Researcher: How does a nanobody grip a surface that mixes greasy helical side chains, charged groups and a strand's exposed backbone? Burying the first is favorable, but the others need partners to replace the water they lose. The target is a putative pterin-4-alpha-carbinolamine dehydratase from Leptonema illini.

Target sequence: MKALTDSEIRAALTDLHGWRYEGGRLRAEFRFSDFAQAFGFMAHCAIHAEHLDHHPDWRNVYNRVEVELYTHDADSVTSRDLHLARLMSEAAALSLVHT

Starting nanobody: QVQLQESGGGLVQAGDSLRLSCAASGRTFSGVLMGWFRQAPGKEREFVAASFLYSLYGDSVKGRFTISRNNAKNTVYLQMNSLKPEDTAVYYCVAVELEPVDSGGFIEPYAYWGQGTQVTVSS

Predicted starting complex, target first:
């Protein structure tokens, strides 16, 4: 998998509100109403990550989830990272409407 | 601030088709999840469909309903085919934005709901 150019990444991020490209990585911080919502979000994302065989570097503290995405073999951002970022944003949006 | 207005509900026969529309005002649709939920009398609200980066469907409607959107018109549609009496419900439009005003840089979901439109399917 080839690393994307900075230009390609910035173009893709115009549709990914709240995601940033910093230090060769995609980064985002998610916040939910409580721990259960944050954990449910992570569980939903874990299903996507397993299906893609591509997993985030992330941490959870109470209602927050901090995410870093990159492709280890490329030591940079690839289309796999962007694909997972989109799925994570979708999971966050669905967290309020899937009750 | 987003305001949602549903339309297209009504009374139809089993097997008929119906198309619901939901027009959003106050901002553009780009980067916003749009979707539909429904609630039948005496039942919990049920996920029907959502359109964001992908189209998602509830199990009971998969294959029969199609969600689509026209971002230029700030409108989302629900095409409902092969309707059954169990599809009878109030259908609610929902919009979820991920960066509400002044979130401090966090992605934090916020939902707006429409008032609903009645769909009644008689046998």
């Amino acid at each position: 998998m080839k690393a994307l150019t900075d230009s390609e990444i910035r173009a893709a991020l115009t549709d990914l509100h709240g995601w940033r490209y910093e230090g060769g990585r995609l980064r985002a911080e998610f916040r939910f109403s409580d721990f259960a919502q944050a954990f449910g979000f992570m569980a939903h994302c874990a299903i996507h990550a397993e299906h893609l065989d591509h997993h985030p570097d992330w941490r959870n503290v109470y209602n927050r989830v901090e995410v870093e995405l990159y492709t280890h073999d490329a030591d940079s951002v690839t289309s796999r990272d962007l694909h997972l970022a989109r799925l994570m944003s979708e999971a966050a949006a669905l967290s309020l409407v899937h009750t | 601030q987003v305001q949602l207005q549903e339309s297209g509900g009504g009374l139809v026969q089993a097997g008929d088709s119906l198309r619901l529309s939901c027009a959003a005002s106050g901002r553009t649709f780009s980067g916003v999840l749009m979707g539909w939920f429904r609630q039948a009398p005496g039942k919990e609200r049920e996920f029907v469909a959502a359109s964001f980066l992908y189209s998602l469907y509830g199990d009971s409607v998969k294959g029969r309903f199609t969600i689509s959107r026209n971002n230029a018109k700030n409108t989302v549609y629900l095409q409902m085919n092969s309707l059954k009496p169990e599809d009878t419900a109030v259908y609610y439009c929902v919009a979820v934005e991920l960066e509400p005003v002044d979130s401090g840089g966090f992605i934090e979901p916020y939902a707006y709901w429409g008032q609903g439109t009645q769909v009644t399917v008689s046998s």

Modeller: The structures and the changes in binding are all predictions, with no measurement behind them. Numbering runs sequentially along each chain rather than by an antibody scheme. The binder's CDR2 loop meets the target helix carrying Glu90, while CDR3 runs along the target strand around Phe30. Each variant is compared with the parent, the best design so far.

Researcher: What does Phe52Leu + Tyr54Asn + Ile107Val do to the binder?

Modeller: It is predicted to bind more tightly and becomes the parent. In CDR2, Leu52 keeps contact with target Glu90 but leaves Ser89. Asn54 gives up target Leu87 and adds a side-chain hydrogen bond to Glu90 alongside its backbone one. In CDR3, Val107 loses target Gly18 but retains Phe30 and the backbone pairing with Glu29 and Arg31. An amide suits a carboxylate, so Asn54 may help, though no mutation is isolated.

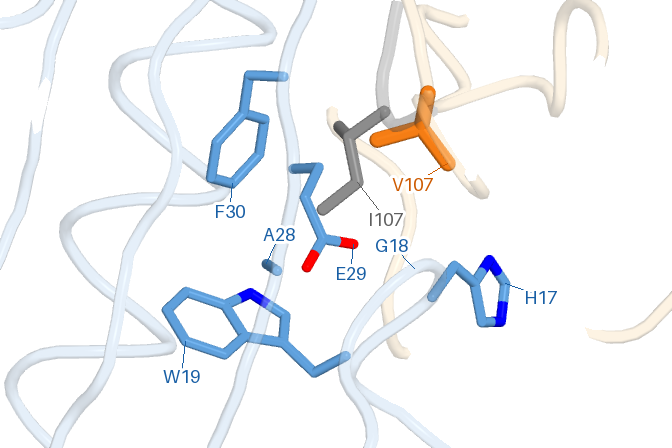
Ile107Val near target Gly18, Glu29 and Phe30, with the old side chain gray, the new one orange and target residues blue. Here and below, any dashes link polar atoms that lie close in one sampled model; the text counts only contacts that most of the models share.

Researcher: And Leu53Asp + Asp102Glu?

Modeller: Predicted binding is weaker. Leu53 lies against target Arg86 and Leu87; Asp53 loses the arginine instead of forming a salt bridge with it. Binder Asn54 also loses its hydrogen bonds to target Glu90, perhaps because the new negative charge disturbs that acid. Position 102, in CDR3, has little contact either way.

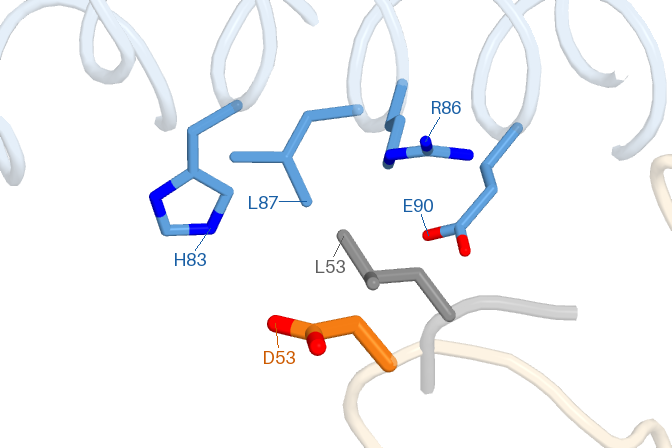
Leu53Asp with target His83, Arg86, Leu87 and Glu90.

Researcher: How does Leu52Gly + Leu98Gln + Gly105Arg fare?

Modeller: It is predicted to bind much more weakly. Gly52 all but leaves target Glu90, and binder Asn54 loses its bonds there. In CDR3, Gln98 trades nonpolar contact with target Ser89 for a hydrogen bond to its backbone, while Arg105, like the glycine, only grazes target Glu29. Removing both leucines probably leaves the helix poorly covered.

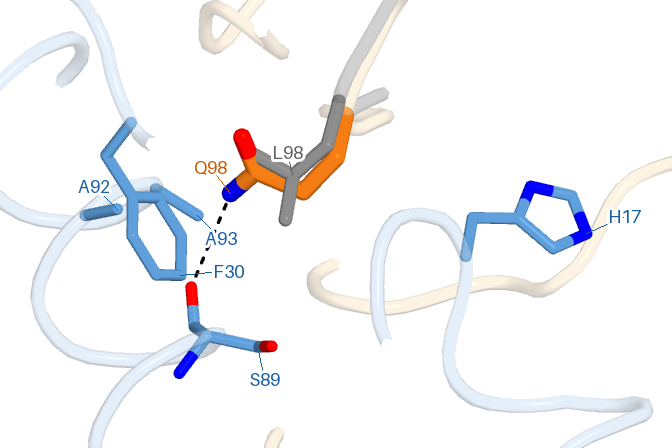
Leu98Gln with target Ser89, Ala92 and Ala93.

Researcher: What about Phe106Tyr + Val107Leu?

Modeller: That pair is predicted to diminish binding. Tyr106 keeps the ring's contacts with target Glu29, Phe30, Arg31, Arg64 and Glu66, and hydrogen-bonds to Glu66. Leu107 keeps the strand pairing and reaches target Gly18. However, binder Glu97 loses its hydrogen bond and contact with target His17, so the local gains may come at a neighbor's expense.

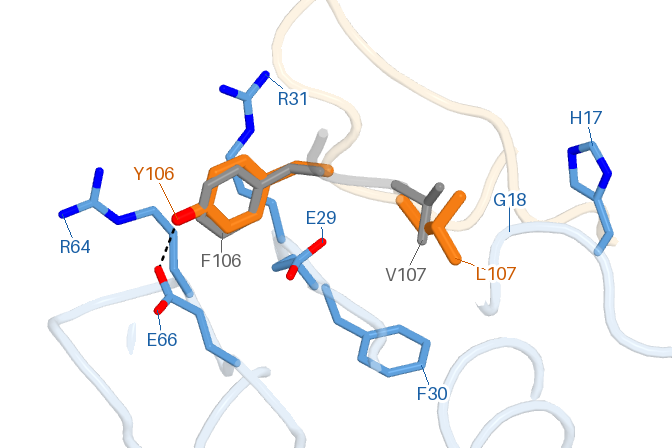
Phe106Tyr + Val107Leu with target Gly18, Glu29, Phe30, Arg31, Arg64 and Glu66.

Researcher: What happens with Leu56Arg + Val107Ala?

Modeller: Predicted binding is far weaker. Arg56, in CDR2, still touches target Leu94 and adds a salt bridge to Glu90, but binder Leu53 loses its backbone bond to that glutamate. Ala107 preserves the strand pairing, with less side chain to offer target Phe30. The salt bridge may not repay the disruption and reduced burial.

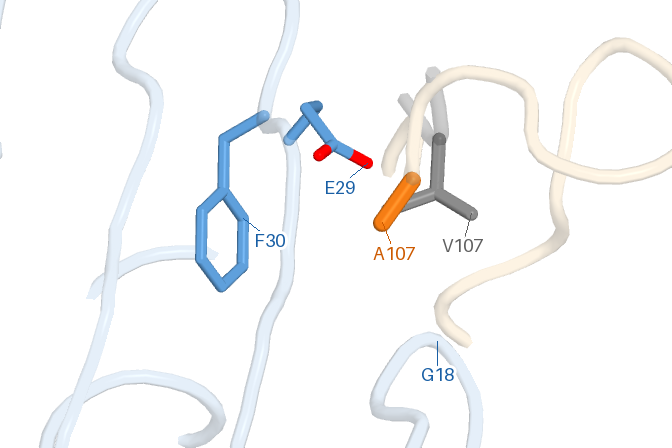
Val107Ala with target Gly18, Glu29 and Phe30.

Researcher: And Leu53Glu + Asn54Leu + Phe106Asn?

Modeller: This variant is also predicted to bind far more weakly. Glu53 gains a hydrogen bond to target His83. Leu54 reaches target Leu87 but cannot donate a side-chain hydrogen bond to Glu90. Asn106 gives up nearly all the ring's contacts, and binder Pro109 loses target Phe32. Poorer accommodation of Glu90 is one possible cause among several.

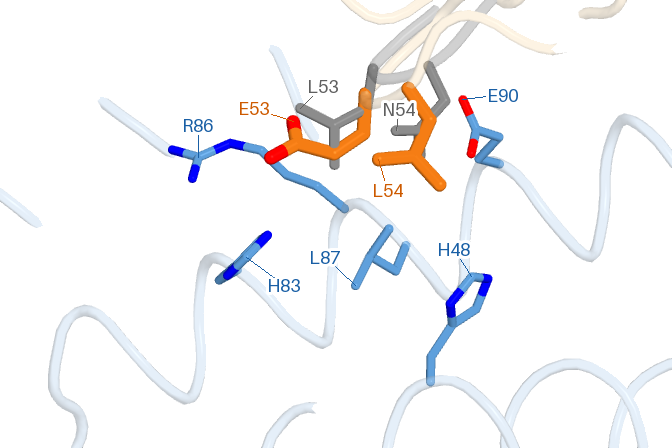
Leu53Glu + Asn54Leu with target His83, Arg86, Leu87 and Glu90.

Researcher: What comes of Glu108Lys + Ala111Gln?

Modeller: Predicted binding is much weaker, and the complex cannot be modelled reliably. In the parent's CDR3, Glu108 forms a salt bridge with target Arg31, and Ala111 just brushes target Leu96. Lysine would put like charges together, a plausible cause, though the glutamine may contribute.

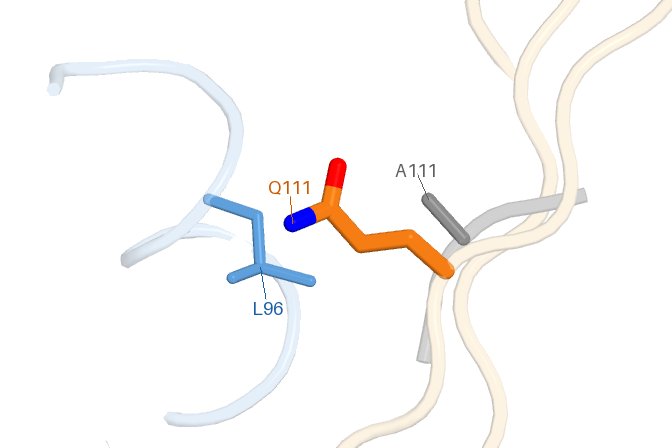
Ala111Gln with target Leu96.

Researcher: How about Val32Leu + Gly104Pro + Val107Ala?

Modeller: It is predicted to diminish binding greatly, leaving no trustworthy placement. The parent's Val32, in CDR1, and Gly104, in CDR3, have little or no target contact. Proline could restrict the loop's shape, while alanine again shrinks the side chain facing target Phe30. Both explanations are inferences.

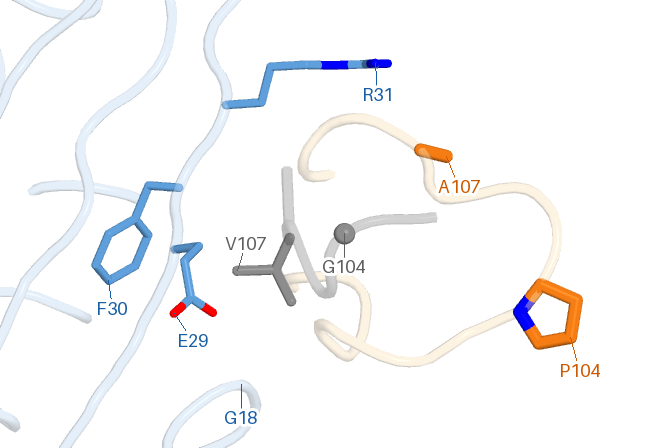
Val107Ala and Gly104Pro, laid onto the parent's pose, with target Gly18, Glu29, Phe30 and Arg31.

Researcher: What do Ser30Ala + Asp102Thr change?

Modeller: The variant is predicted to bind more weakly. Ser30, in CDR1, hydrogen-bonds to target Asp15, which alanine cannot do without the hydroxyl. Thr102 has no lasting contact, where aspartate only skims target Arg31. The missing bond is the simplest explanation, although position 102 could affect the loop indirectly.

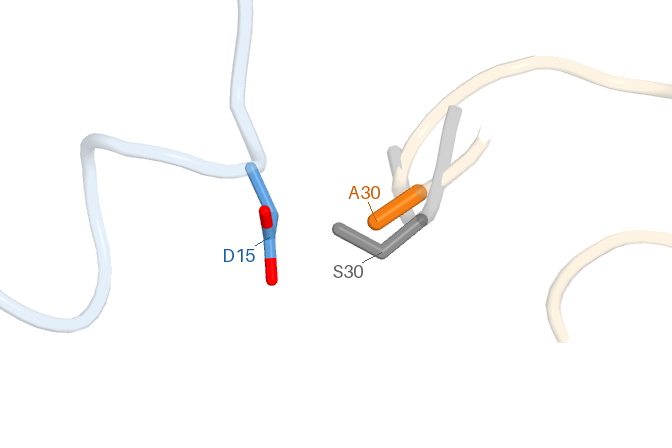
Ser30Ala with target Asp15.

Researcher: And Asn54Lys + Leu56Met?

Modeller: Predicted binding is substantially weaker. Lys54 hardly reaches target Glu90, losing asparagine's hydrogen bonds, while Met56 preserves the contact with target Leu94. Geometry seems to matter more here than simply offering an opposite charge.

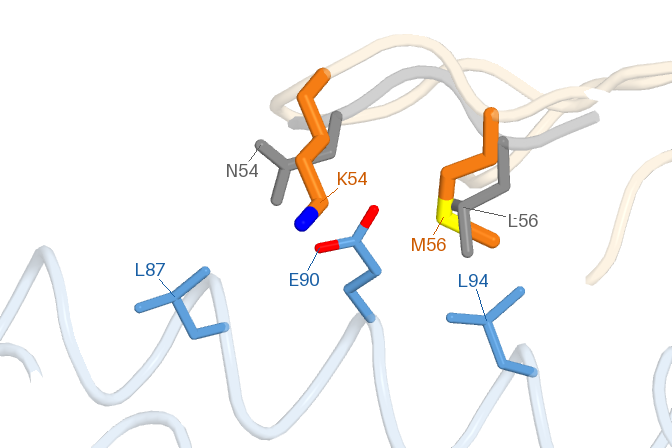
Asn54Lys + Leu56Met with target Leu87, Glu90 and Leu94.

Researcher: What is the effect of Phe106Met + Glu108Trp + Tyr110Trp?

Modeller: It is predicted to bind much more weakly, with no dependable arrangement of the complex. Methionine replaces the ring lying across the target strand, and Trp108 cannot supply the salt bridge to target Arg31. The parent's Tyr110 is only marginally near target Leu96. Lost charge pairing or added bulk in CDR3 could be responsible.

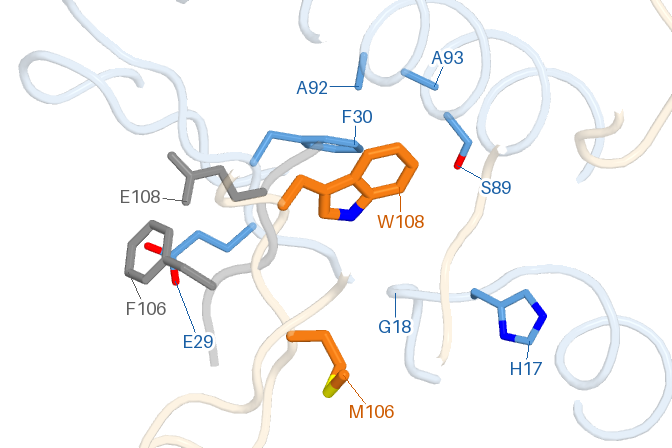
Glu108Trp and Phe106Met with target residues including Glu29, Phe30 and Ala92.

Researcher: How does Leu53Val + Leu56Tyr compare?

Modeller: It is predicted to boost binding, and both mutations are carried forward. Val53 keeps target Arg86, Leu87 and the backbone bond to Glu90, and now rests against Glu90 too. Tyr56 retains target Leu94 while adding contact and a hydrogen bond with Glu90, though binder Asn54 fits less closely there. Tyrosine plausibly suits this boundary, with a ring for the leucine and a hydroxyl for the acid.

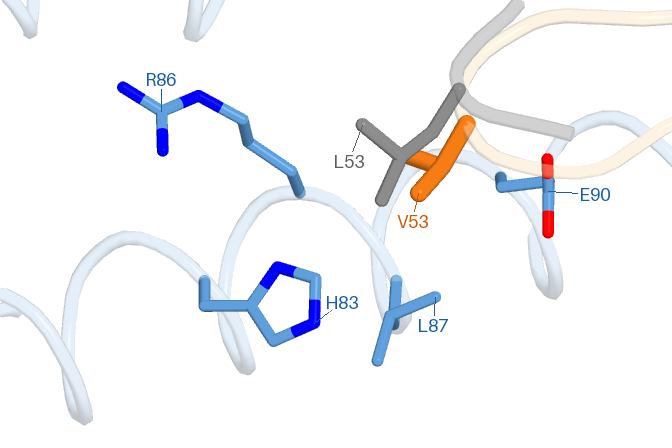
Leu53Val with target His83, Arg86, Leu87 and Glu90.

Researcher: What about Leu33Ala + Asn54Ser?

Modeller: Predicted binding is far weaker. Leu33, in CDR1, covers target Ala93 and Leu94, whereas alanine scarcely reaches Ala93. Ser54 makes no stable contact, and binder Tyr56 loses its hydrogen bond to target Glu90. The smaller side chains probably weaken both the nonpolar patch and the polar network beside it.

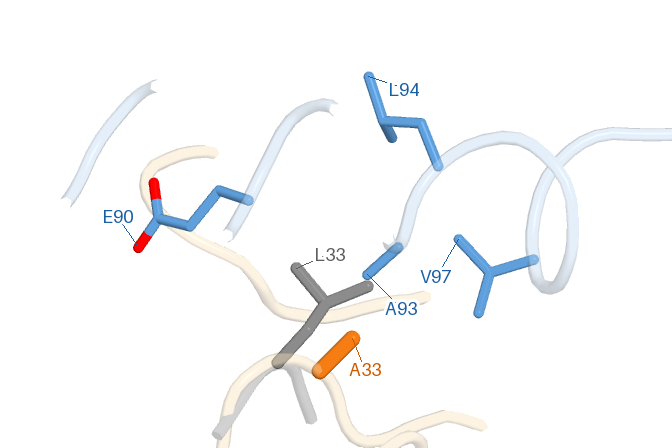
Leu33Ala with target Glu90, Ala93, Leu94 and Val97.

Researcher: And Val53Ala + Asp102Asn + Pro109Thr?

Modeller: It is predicted to diminish binding sharply, and the nanobody's position becomes uncertain. In the parent, Val53 covers target Arg86, Leu87 and Glu90, Asp102 stays clear, and CDR3's Pro109 sits against target Ala92 and Leu96. The variant may lose both burial and the stiffness that proline gives a loop.

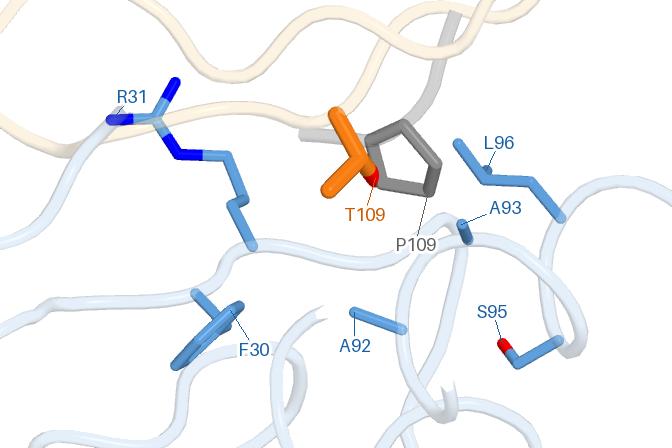
Pro109Thr with target Ala92, Ser95 and Leu96.

Researcher: How does Ser30Met + Asn54Tyr + Leu98Pro fare?

Modeller: It is predicted to bind far more weakly, without a credible bound structure. Methionine removes the hydroxyl that bonds to target Asp15, and tyrosine replaces the compact amide beside Glu90. Proline displaces the leucine on target Ser89 and Ala92 and might distort CDR3. The starting design accommodates Tyr54, so that mutation alone is a doubtful explanation.

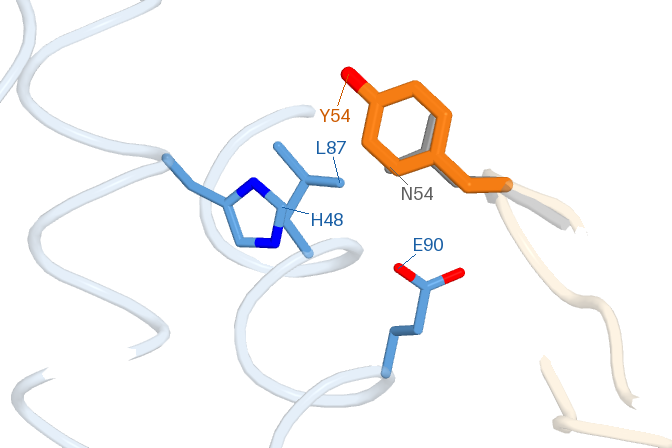
Asn54Tyr with target His48, Leu87 and Glu90.

Researcher: What does Ala50Val + Phe106Val do?

Modeller: Predicted binding is stronger, making this the parent. In CDR2, Ala50 only grazes target Leu94, whereas Val50 meets target Val97. Val106 keeps just target Glu29 from the ring's broad footprint, and binder Val107 gains target Gly18. The ring is therefore dispensable in this combination. Val50 may fill a gap, and valine's preference for strands may suit position 106, but their effects cannot be separated.

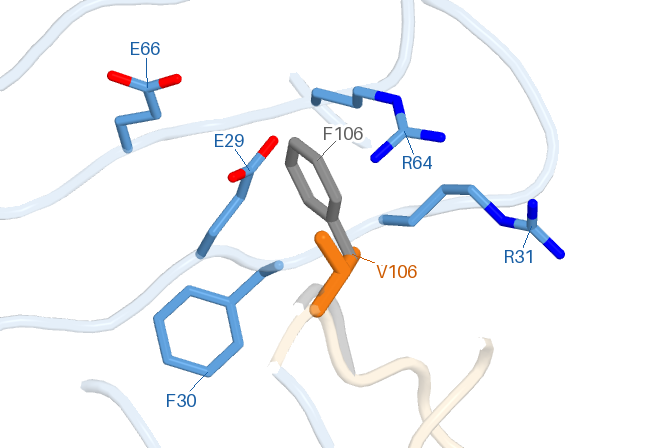
Phe106Val with target Glu29, Phe30, Arg31, Arg64 and Glu66.

Researcher: And Leu33Arg + Glu108Tyr + Pro109Leu?

Modeller: This is predicted to diminish binding severely, and no convincing complex emerges. Arginine would bring charge to the nonpolar target Ala93 and Leu94. Tyrosine removes the salt bridge to target Arg31, and leucine replaces the proline fitted against Phe32, Ala92 and Leu96. Any of these could be costly.

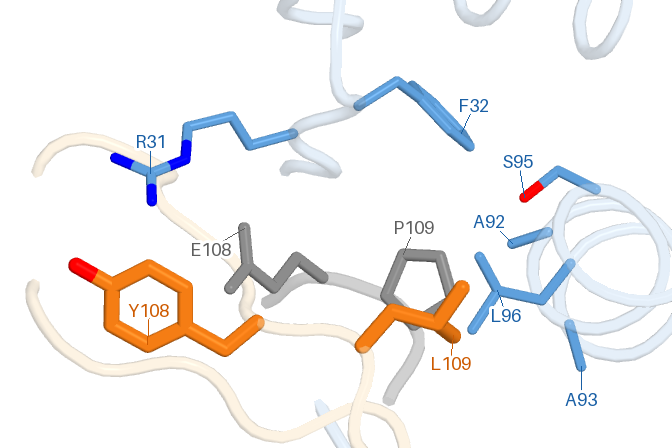
Pro109Leu and Glu108Tyr, laid onto the parent's pose, with target Arg31, Phe32, Ala92 and Leu96.

Researcher: What happens with Val53Ile + Pro109Ser?

Modeller: Predicted binding is much weaker. Ile53 keeps most of valine's interactions, though it no longer rests against target Glu90. Ser109 hydrogen-bonds to the backbone of target Ala92 and still touches Leu96, but loses the close fit with Phe32 and Ala92. Binder Val107 also leaves target Gly18. I suspect the loss of proline, the more drastic change.

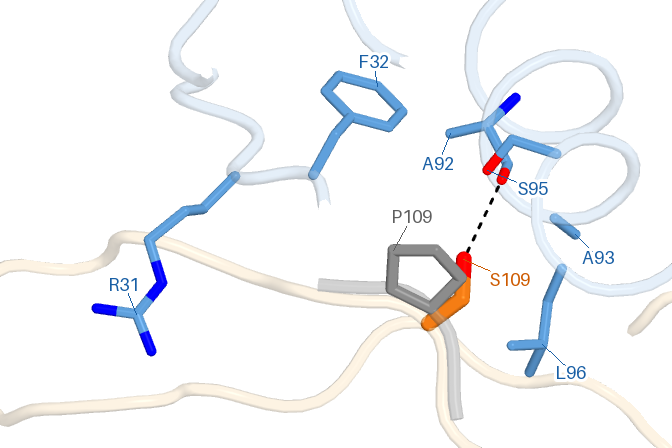
Pro109Ser with target Phe32, Ala92 and Leu96.

Researcher: Which design is best overall?

Modeller: The one carrying Ala50Val + Phe52Leu + Leu53Val + Tyr54Asn + Leu56Tyr + Phe106Val + Ile107Val. It is predicted to bind much more tightly than the start, with a confidently modelled interface.

Its sequence: QVQLQESGGGLVQAGDSLRLSCAASGRTFSGVLMGWFRQAPGKEREFVAVSLVNSYYGDSVKGRFTISRNNAKNTVYLQMNSLKPEDTAVYYCVAVELEPVDSGGVVEPYAYWGQGTQVTVSS

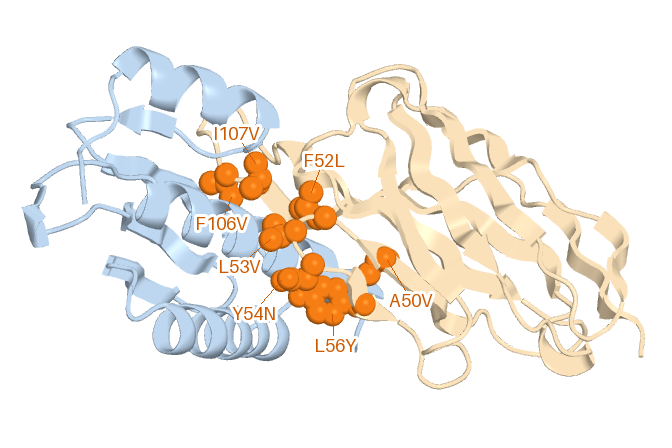
The whole final complex, with the target pale blue, the binder pale orange and side chains that differ from the start as orange spheres.

Researcher: So what does this target want from a binder?

Modeller: The predictions favor neutral hydrogen-bond donors around target Glu90, from binder Asn54, Tyr56 and the Val53 backbone, with Leu52 alongside. They favor nonpolar cover along that helix: binder Leu33, Val50, Val96 and Leu98, with framework Phe37 and Phe47 at target Val97. At the strand, they favor binder Val107 pairing through its backbone, Glu108 opposite target Arg31, and Pro109 against target Phe32, Ala92 and Leu96. Binder Ser30 and Glu97 supply hydrogen bonds to target Asp15 and His17.

Since the mutations come in groups, individual preferences remain inferences. The predictions argue against charges at binder positions 53, 54 and 56, against cutting nonpolar contacts down to alanine or glycine, and against replacing Glu108 or Pro109. An extra hydrogen bond or salt bridge is no assurance of stronger predicted binding when the surrounding fit suffers.